Antibody substitutions against a rhodanese domain-containing protein from Hoeflea

Target, rhodanese domain-containing protein (Hoeflea), possibly one domain of it: MSQNHNQTSISPVDLANEPDRWIVIDVRKPTARLASGLAMPGAVWRHPFDAANWADAYRGMRVAVCCVHGHEVSQAVRGFMADTGIEAVIVEGGFEAWKAAGLPVTPVERADV
Starting antibody, heavy and light chains, each numbered sequentially: VH: EVQLVESGGGLVQPGGSLRLSCAASGFTISKYDIHWVRQAPGKGLEWVGLIDYDTGALIYDPKFQDRATISADNSKNTAYLQMNSLRAEDTAVYYCAREYAFYFDYWGQGTLVTVSS VL: DIQMTQSPSSLSASVGDRVTITCRASRDIKYGFNWYQQKPGKAPKVLIYYAKKLAEGVPSRFSGSGSGTDYTLTISSLQPEDFATYYCLQNYDDDYTFGQGTKVEIK

Structure prediction before any mutation:
């Protein structure tokens, strides 16, 4: 892992052990999220391609960005945020690693009812 | 080494059907979205559709919705494209492509389908 | 349905020239946008994803810009291996759309 103030990722277990220190942003595309039917408890969904409209609301917060597998999708979103001065880390291995670690999940709710 | 190989092209009469295969090696096909893209001779790229391997969800360009079927067989590490009611304008090289992290990182070399009487 | 209008359809340029290719989406697609290069007889190869991120192994003379409806691929100093056809792709929607392509030819 990188040094604390240079951190770019967090493991699912470490994230789960500090639930009050992190805002978790789920950046899976809607189809992947709905098809899974499951999410990390307390995660807020934001569209991965719309970061220009939502990212600034998280300035100065401790943010963890989560996609399906924790690779280029969350790295692209984190990179955009870093380029605009907003610190964020990726969830290592994404939502799939969260599930594989046996951590809690919640059903996806359609916010638009 | 990641590799995709299309097969099943050839000469087909108008009104006929084709079933193309996309054999994957060097990765497990069920961990990636697989897309089909075609290109008529001298023309541009045209997206046909995808299979989402996490869920098996299928998405097509609307103009193929009623006559294309994408499927997969995990035991053979292979995806398929079935197209029916073929016409001359379906003559094209058909590619399969793996999507990873918002782009197509690996493509097959394509298989030519010719629809001619 | 998102339409992608790519221009020009072709251009002629010399080695060392700065080349720009544009693509316009029929609506705002944010960063759901790629650029691909295709040489004759070969499958396409990604150059740019997320509108401006350079793909692994792509030379730094390629750059992408745009984030709304207007997107640009720039080649800062054209090389002999850059003579090819270039395609834009939107992947903002569930159903993807390519532009018509731009052929870059040697002058």
């Amino acid at each position: 892992m990188s040094q604390n103030h240079n951190q770019t990722s967090i493991s699912p277990v470490d994230l789960a052990n500090e639930p009050d220190r992190w805002i978790v942003i789920d950046v899976r595309k809607p189809t992947a999220r709905l098809a899974s039917g499951l999410a990390m408890p307390g995660a807020v969904w934001r569209h991965p391609f719309d970061a220009a409209n939502w990212a600034d609301a998280y300035r100065g917060m401790r943010v963890a960005v989560c996609c399906v597998h924790g690779h280029e999708v969350s790295q692209a979103v984190r990179g955009f945020m870093a380029d605009t001065g907003i610190e964020a880390v990726i969830v290592e291995g994404g939502f799939e690693a969260w599930k594989a670690a046996g951590l809690p999940v919640t059903p996806v709710e359609r916010a638009d009812v | 080494e990641v590799q995709l190989v299309e097969s099943g092209g050839g000469l087909v009469q108008p009104g006929g059907s084709l079933r193309l295969s996309c054999a994957a090696s060097g990765f497990t096909i069920s961990k990636y979205d697989i897309h089909w893209v075609r290109q008529a001779p001298g023309k541009g790229l045209e997206w046909v559709g995808l299979i989402d391997y996490d869920t098996g969800a299928l998405i097509y360009d609307p103009k193929f919705q009623d006559r294309a079927t994408i499927s997969a067989d995990n035991s053979k590490n292979t995806a398929y494209l079935q197209m029916n009611s073929l016409r001359a304008e379906d003559t094209a090289v058909y590619y399969c492509a793996r999507e990873y992290a918002f782009y197509f990182d690996y493509w097959g070399q394509g298989t030519l389908v010719t629809v001619s009487s | 349905d998102i339409q992608m209008t790519q221009s020009p359809s072709s251009l002629s340029a010399s080695v060392g020239d700065r080349v720009t290719i544009t693509c316009r989406a029929s609506r705002d697609i944010k960063y759901g946008f790629n650029w691909y290069q295709q040489k004759p007889g070969k499958a396409p190869k990604v150059l740019i994803y997320y509108a401006k991120k350079l793909a692994e192994g792509v030379p730094s003379r390629f750059s992408g810009s745009g984030s709304g409806t207007d997107y640009t691929l720039t080649i800062s100093s054209l090389q002999p291996e850059d003579f090819a056809t270039y395609y834009c792709l939107q992947n903002y929607d569930d159903d993807y759309t390519f532009g018509q392509g731009t052929k870059v030819e040697i002058k």

All structures here are computed, and each effect on binding is likewise a prediction, judged from how a structure prediction model scored the interface, not a measurement.

1. The starting antibody is the first incumbent, the design to beat. What does light-chain G32Y + D93Q do to it? Gly32, in CDR L1, only grazes the target's Phe49, and Asp93, in CDR L3, only grazes its Lys29. Predicted binding is weaker, and the incumbent stays. The model does not settle on a placement for either new side chain, so no new contacts can be read. Tyr is far bulkier than Gly, and Gln gives up Asp's negative charge near Lys29; either change could be responsible.

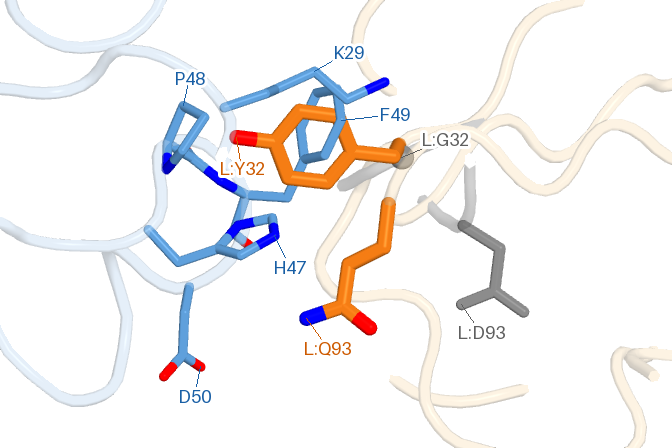
Close-up of light G32Y + D93Q laid onto the incumbent's pose, with old side chains gray, new ones orange, and the target's Lys29, His47, Pro48, Phe49 and Asp50 blue. The close-ups each come from a single predicted structure, whose polar contacts are dashed; the discussion ignores those that don't recur across predictions.

2. Does heavy-chain I59G matter? Ile59 lies in CDR H2 and has no steady contact with the target. Predicted binding is essentially unchanged, so the incumbent is kept. Gly59 makes no steady contact either, which probably explains why so large a cut in side-chain size costs so little.

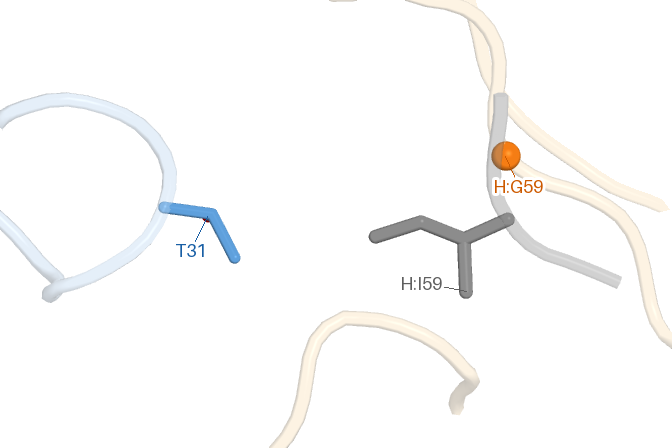
Close-up of heavy I59G, with the target's Thr31.

3. How does light-chain G32Y + Y50H fare? Gly32 has its slight touch on Phe49. Tyr50, in CDR L2, does more: its side chain hydrogen-bonds to the backbone of the target's Pro48 and packs against Phe49 and Phe80. The design is inferior by the score and is not carried forward. Neither new residue is placed reliably. His is smaller than Tyr and may fill this site less well, but the pair leaves the blame undivided.

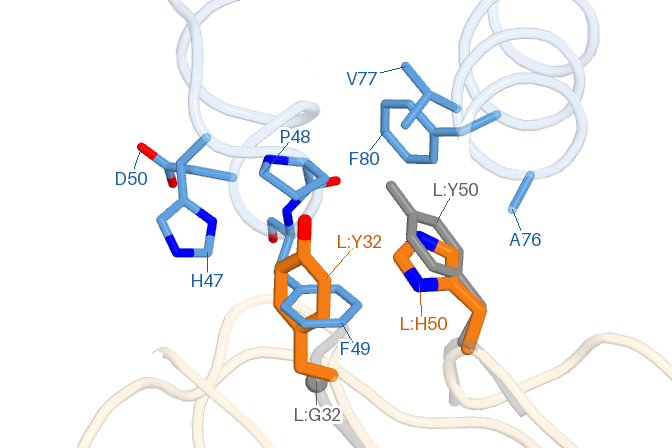
Close-up of light G32Y + Y50H laid onto the incumbent's pose, with the target's His47, Pro48, Phe49, Asp50, Ala76, Val77 and Phe80.

4. What if one positive side chain replaces another, in light-chain K53R? Lys53, in CDR L2, makes only light contact with the target's Gly79, Phe80 and Asp83. The substitution is predicted to be advantageous, and this design becomes the incumbent. Arg53 packs against Gly79 and forms a salt bridge with Asp83. Elsewhere, heavy Tyr53 now packs on the target's Val68 and hydrogen-bonds to His69. Charge alone cannot separate Lys from Arg, but Arg's larger charged group may engage Asp83 more steadily.

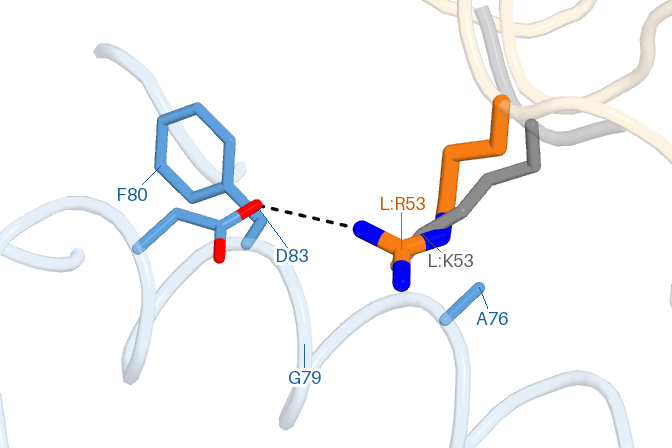
Close-up of light K53R, with the target's Ala76, Gly79, Phe80 and Asp83.

5. Can an aromatic side chain serve at the same position, as in light-chain R53W? Arg53 brings its packing on Gly79 and its salt bridge with Asp83. Predicted binding is reduced, and the incumbent holds. Trp53 has no dependable placement. It is large but uncharged, so it cannot replace the salt bridge, a likely part of the loss.

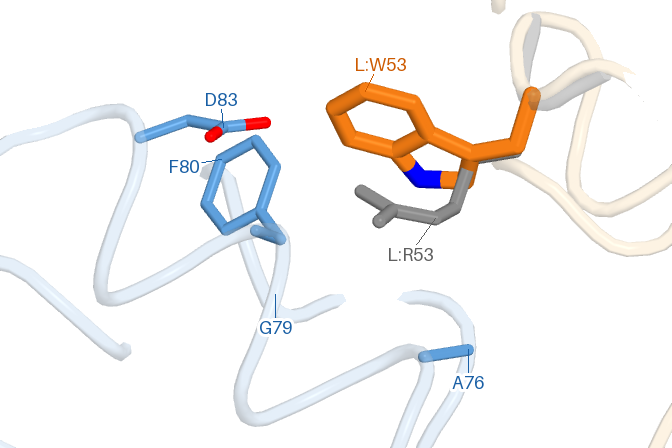
Close-up of light R53W laid onto the incumbent's pose, with the target's Ala76, Gly79, Phe80 and Asp83.

6. What follows from heavy-chain Y100N? Tyr100, in CDR H3, packs against the target's His71 and Glu72. Predicted binding is much weaker, and the substitution is dropped. The model gives no trustworthy position for Asn100. Asn is smaller and has no ring, but the contacts do not show why the penalty is so large.

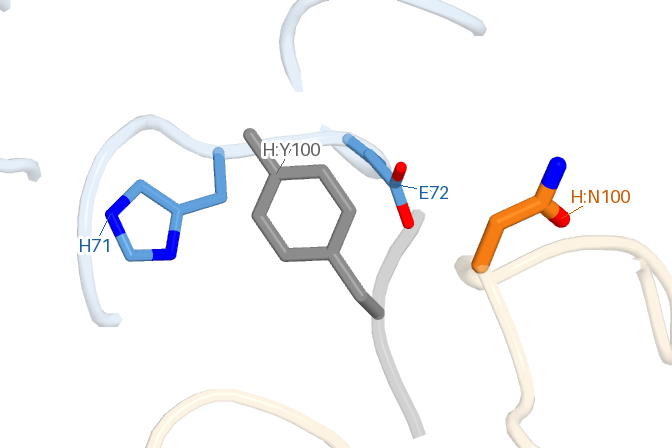
Close-up of heavy Y100N, with the target's His71 and Glu72.

7. Is the hydroxyl of heavy Tyr53 needed, or will Y53F do? Tyr53, in CDR H2, packs on the target's Val68 and His69 and hydrogen-bonds to His69. Predicted binding is about level with the incumbent, which remains in place. Phe53 cannot make that hydrogen bond and keeps no steady contact, while neighboring heavy Asp54 now packs on and hydrogen-bonds to His69. That exchange may balance the loss.

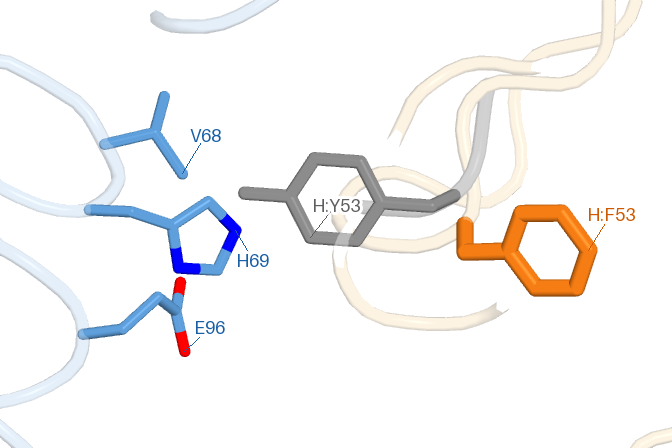
Close-up of heavy Y53F, with the target's Val68, His69 and Glu96.

8. What does light-chain Y31L change? Tyr31, in CDR L1, shares a backbone-to-backbone hydrogen bond with the target's Phe49 and packs on Phe49, Ala52 and Phe80. The new design is superior by the score and becomes the incumbent. Leu31 keeps the backbone hydrogen bond and the packing on both Phe residues, though not on Ala52. Light Tyr50 gains packing on Val77, while light Asp94 loses a hydrogen bond to the target's Thr31. A smaller, greasy side chain plausibly suits these nonpolar neighbors.

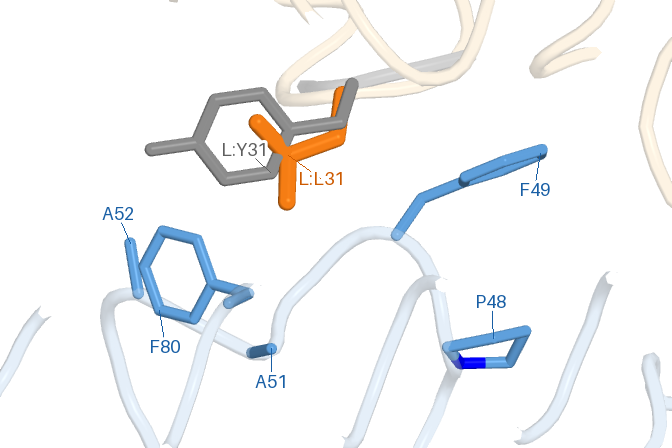
Close-up of light Y31L, with the target's Pro48, Phe49, Ala51, Ala52 and Phe80.

9. How does the incumbent take heavy-chain F102M + light-chain G32Q? Heavy Phe102, in CDR H3, packs on the target's Pro48, Phe49, Val73 and Ala76; light Gly32 just brushes Phe49. Together the substitutions are predicted to be severely damaging, and neither is kept. Neither new side chain is placed with confidence. Met lacks Phe's aromatic ring, a possible cause, but the effect of G32Q cannot be separated.

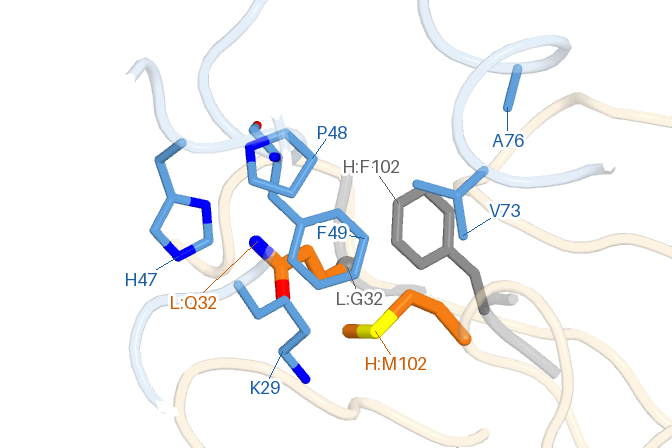
Close-up of heavy F102M + light G32Q laid onto the incumbent's pose, with the target's Lys29, His47, Pro48, Phe49, Val73 and Ala76.

10. Would a purely greasy side chain do at light position 50, as in Y50I? Tyr50 hydrogen-bonds to the backbone of Pro48 and packs on Pro48, Phe49, Ala76, Val77 and Phe80. Predicted binding is greatly reduced, and the incumbent survives. Ile50 has no clear placement. It is nonpolar, so it cannot supply the side-chain hydrogen bond, and it has no ring.

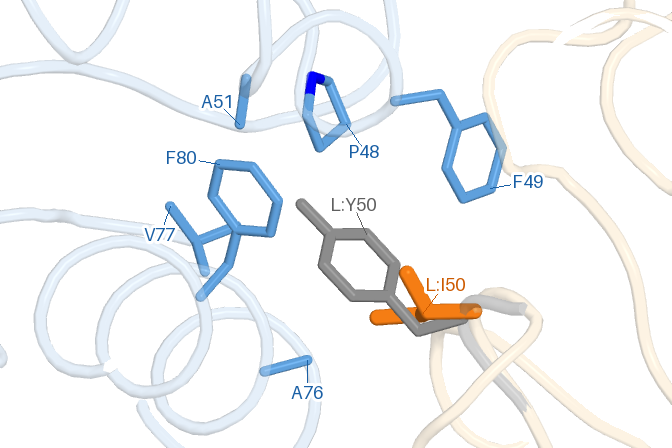
Close-up of light Y50I laid onto the incumbent's pose, with the target's Pro48, Phe49, Ala51, Ala76, Val77 and Phe80.

11. What about a small polar residue at heavy position 100, in Y100S? Tyr100 now hydrogen-bonds to His71 as well as packing on His71 and Glu72. The substitution is tolerated: predicted binding is nearly the same, and the incumbent stays. Ser100 hydrogen-bonds to Glu72, while light Asn91 loses its packing on Phe49. The new polar link may offset the lost ring, so an aromatic side chain does not look essential here.

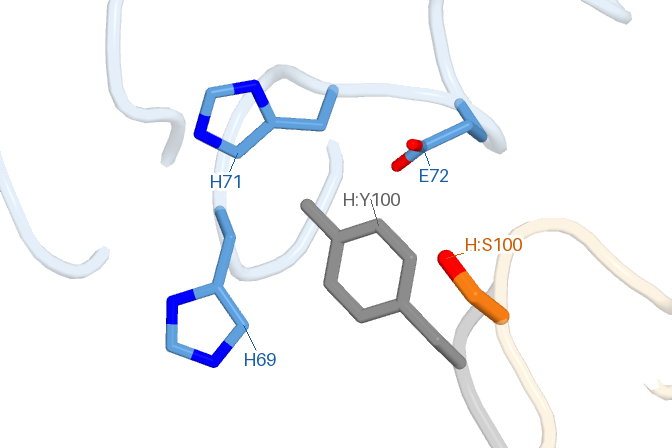
Close-up of heavy Y100S, with the target's His69, His71 and Glu72.

12. Can His stand in for Arg in light-chain R53H? In this incumbent Arg53 packs on the target's Ala76, and its salt bridge with Asp83 is no longer seen. Predicted binding is far weaker, and the substitution is rejected. His53 merely grazes Phe80, and light Lys30 loses its salt bridge with Asp50. His is shorter than Arg and may not reach the same surface, though these contacts hardly account for so large a drop.

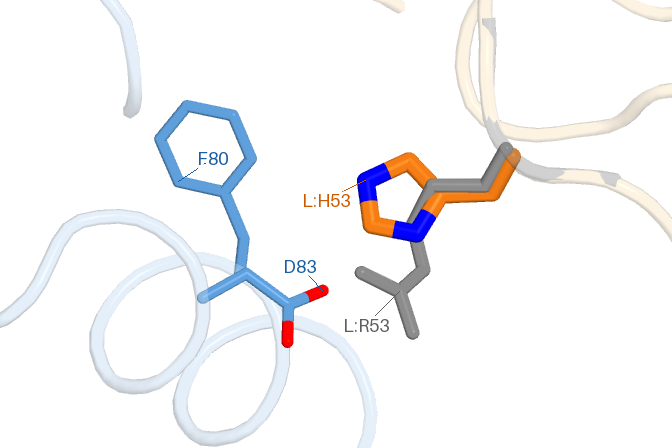
Close-up of light R53H with the old binder laid onto the new pose, and the target's Phe80 and Asp83.

13. Does one extra carbon matter in light-chain D93E? Asp93, in CDR L3, has no steady contact in this incumbent. Predicted binding is practically unchanged, and the incumbent is retained. Glu93 touches Lys29 lightly, while light Asn91 loses its packing on Phe49. The negative charge is preserved, which may be why little changes.

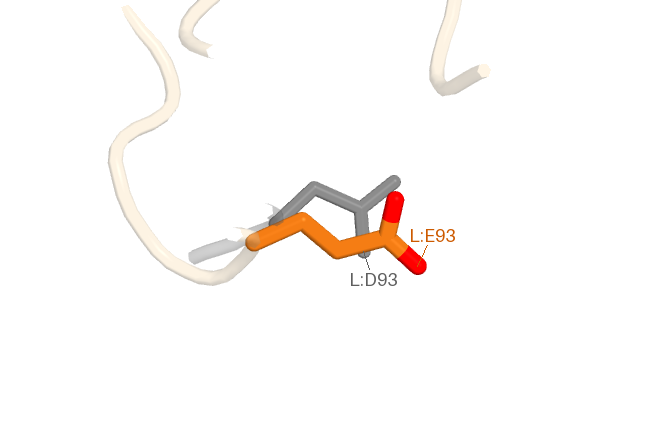
Close-up of light D93E, with no target residue close enough to be drawn.

14. Could a polar side chain without a ring replace light Tyr50, as in Y50Q? The residue it removes has the hydrogen bond to Pro48's backbone and the broad packing from Pro48 to Phe80. The design is far inferior by the score, and the incumbent is unchanged. Gln50 cannot be placed reliably. Gln is polar but has no aromatic ring, so polarity alone seems insufficient here.

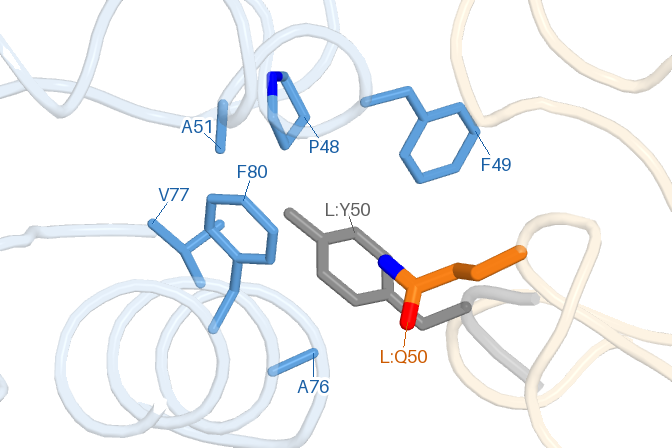
Close-up of light Y50Q, with the target's Pro48, Phe49, Ala51, Ala76, Val77 and Phe80.

15. What happens when two loops are trimmed at once, by heavy-chain A101G + light-chain K30G? Heavy Ala101 packs on the target's Glu72 and Val73. Light Lys30 packs on Phe49 and Asp50 and forms a salt bridge with Asp50. Predicted binding is much stronger, and this design becomes the incumbent. The backbone of heavy Gly101 hydrogen-bonds to Lys29, and light Gly30 only skims Phe49. Heavy Glu99 gains a salt bridge with Lys29, light Tyr49 packs on Glu72, and light Tyr92 hydrogen-bonds to Asp50; heavy Tyr100 loses its packing on His71. The new links to Lys29 and Asp50 may outweigh the lost one, but the two substitutions cannot be credited separately.

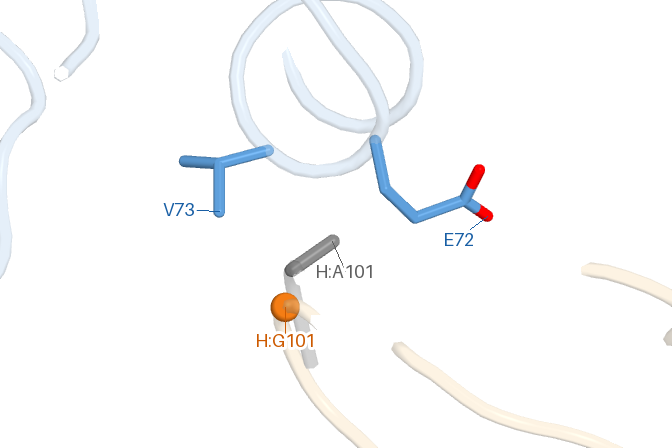
Close-up of heavy A101G, with the target's Glu72 and Val73.

The last incumbent is the best design overall. It carries light K53R, Y31L and K30G with heavy A101G, and its predicted binding is much stronger than the starting antibody's.

Final antibody, heavy and light chains: VH: EVQLVESGGGLVQPGGSLRLSCAASGFTISKYDIHWVRQAPGKGLEWVGLIDYDTGALIYDPKFQDRATISADNSKNTAYLQMNSLRAEDTAVYYCAREYGFYFDYWGQGTLVTVSS VL: DIQMTQSPSSLSASVGDRVTITCRASRDIGLGFNWYQQKPGKAPKVLIYYAKRLAEGVPSRFSGSGSGTDYTLTISSLQPEDFATYYCLQNYDDDYTFGQGTKVEIK

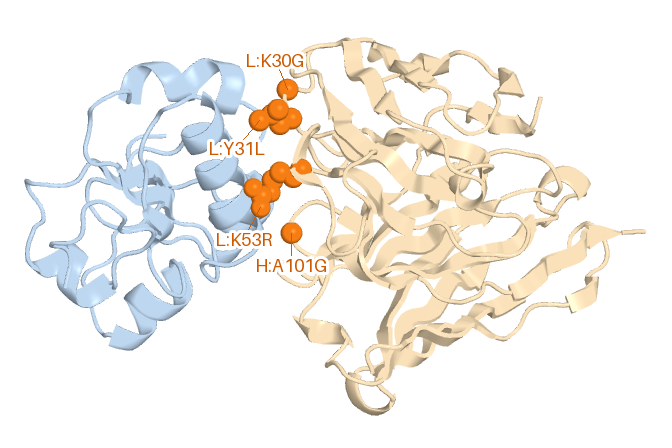
The whole final complex, with the target pale blue, the binder pale orange, and the side chains that differ from the start shown as orange spheres.

What does this target want from a binder? The predictions favor Tyr at light position 50, where one side chain offers both a ring and a polar group: Ile and Gln each cost a great deal alone, and His lost alongside G32Y. At light 53 they favor Arg over Lys, Trp and His, although its contacts shift between designs. At light 31, Leu beats Tyr beside Phe49 and Phe80.

In the heavy chain, Phe102 sits among Lys29, Pro48, Phe49, Val73 and Ala76. Keeping it is prudent, though Met was tried only with G32Q. Position 100 accepts Ser but not Asn, for reasons the contacts leave open. Gly at heavy 101 and light 30 is favored as a pair. An acidic residue at heavy 99 suits the positive Lys29, and Tyr at light 92 reaches His47, Phe49 and Asp50, but neither position was varied.

Larger side chains at light 32 are best avoided, with the caution that each was tested beside another substitution. Heavy 53 and 59 and light 93 look more forgiving, at least toward Phe, Gly and Glu respectively.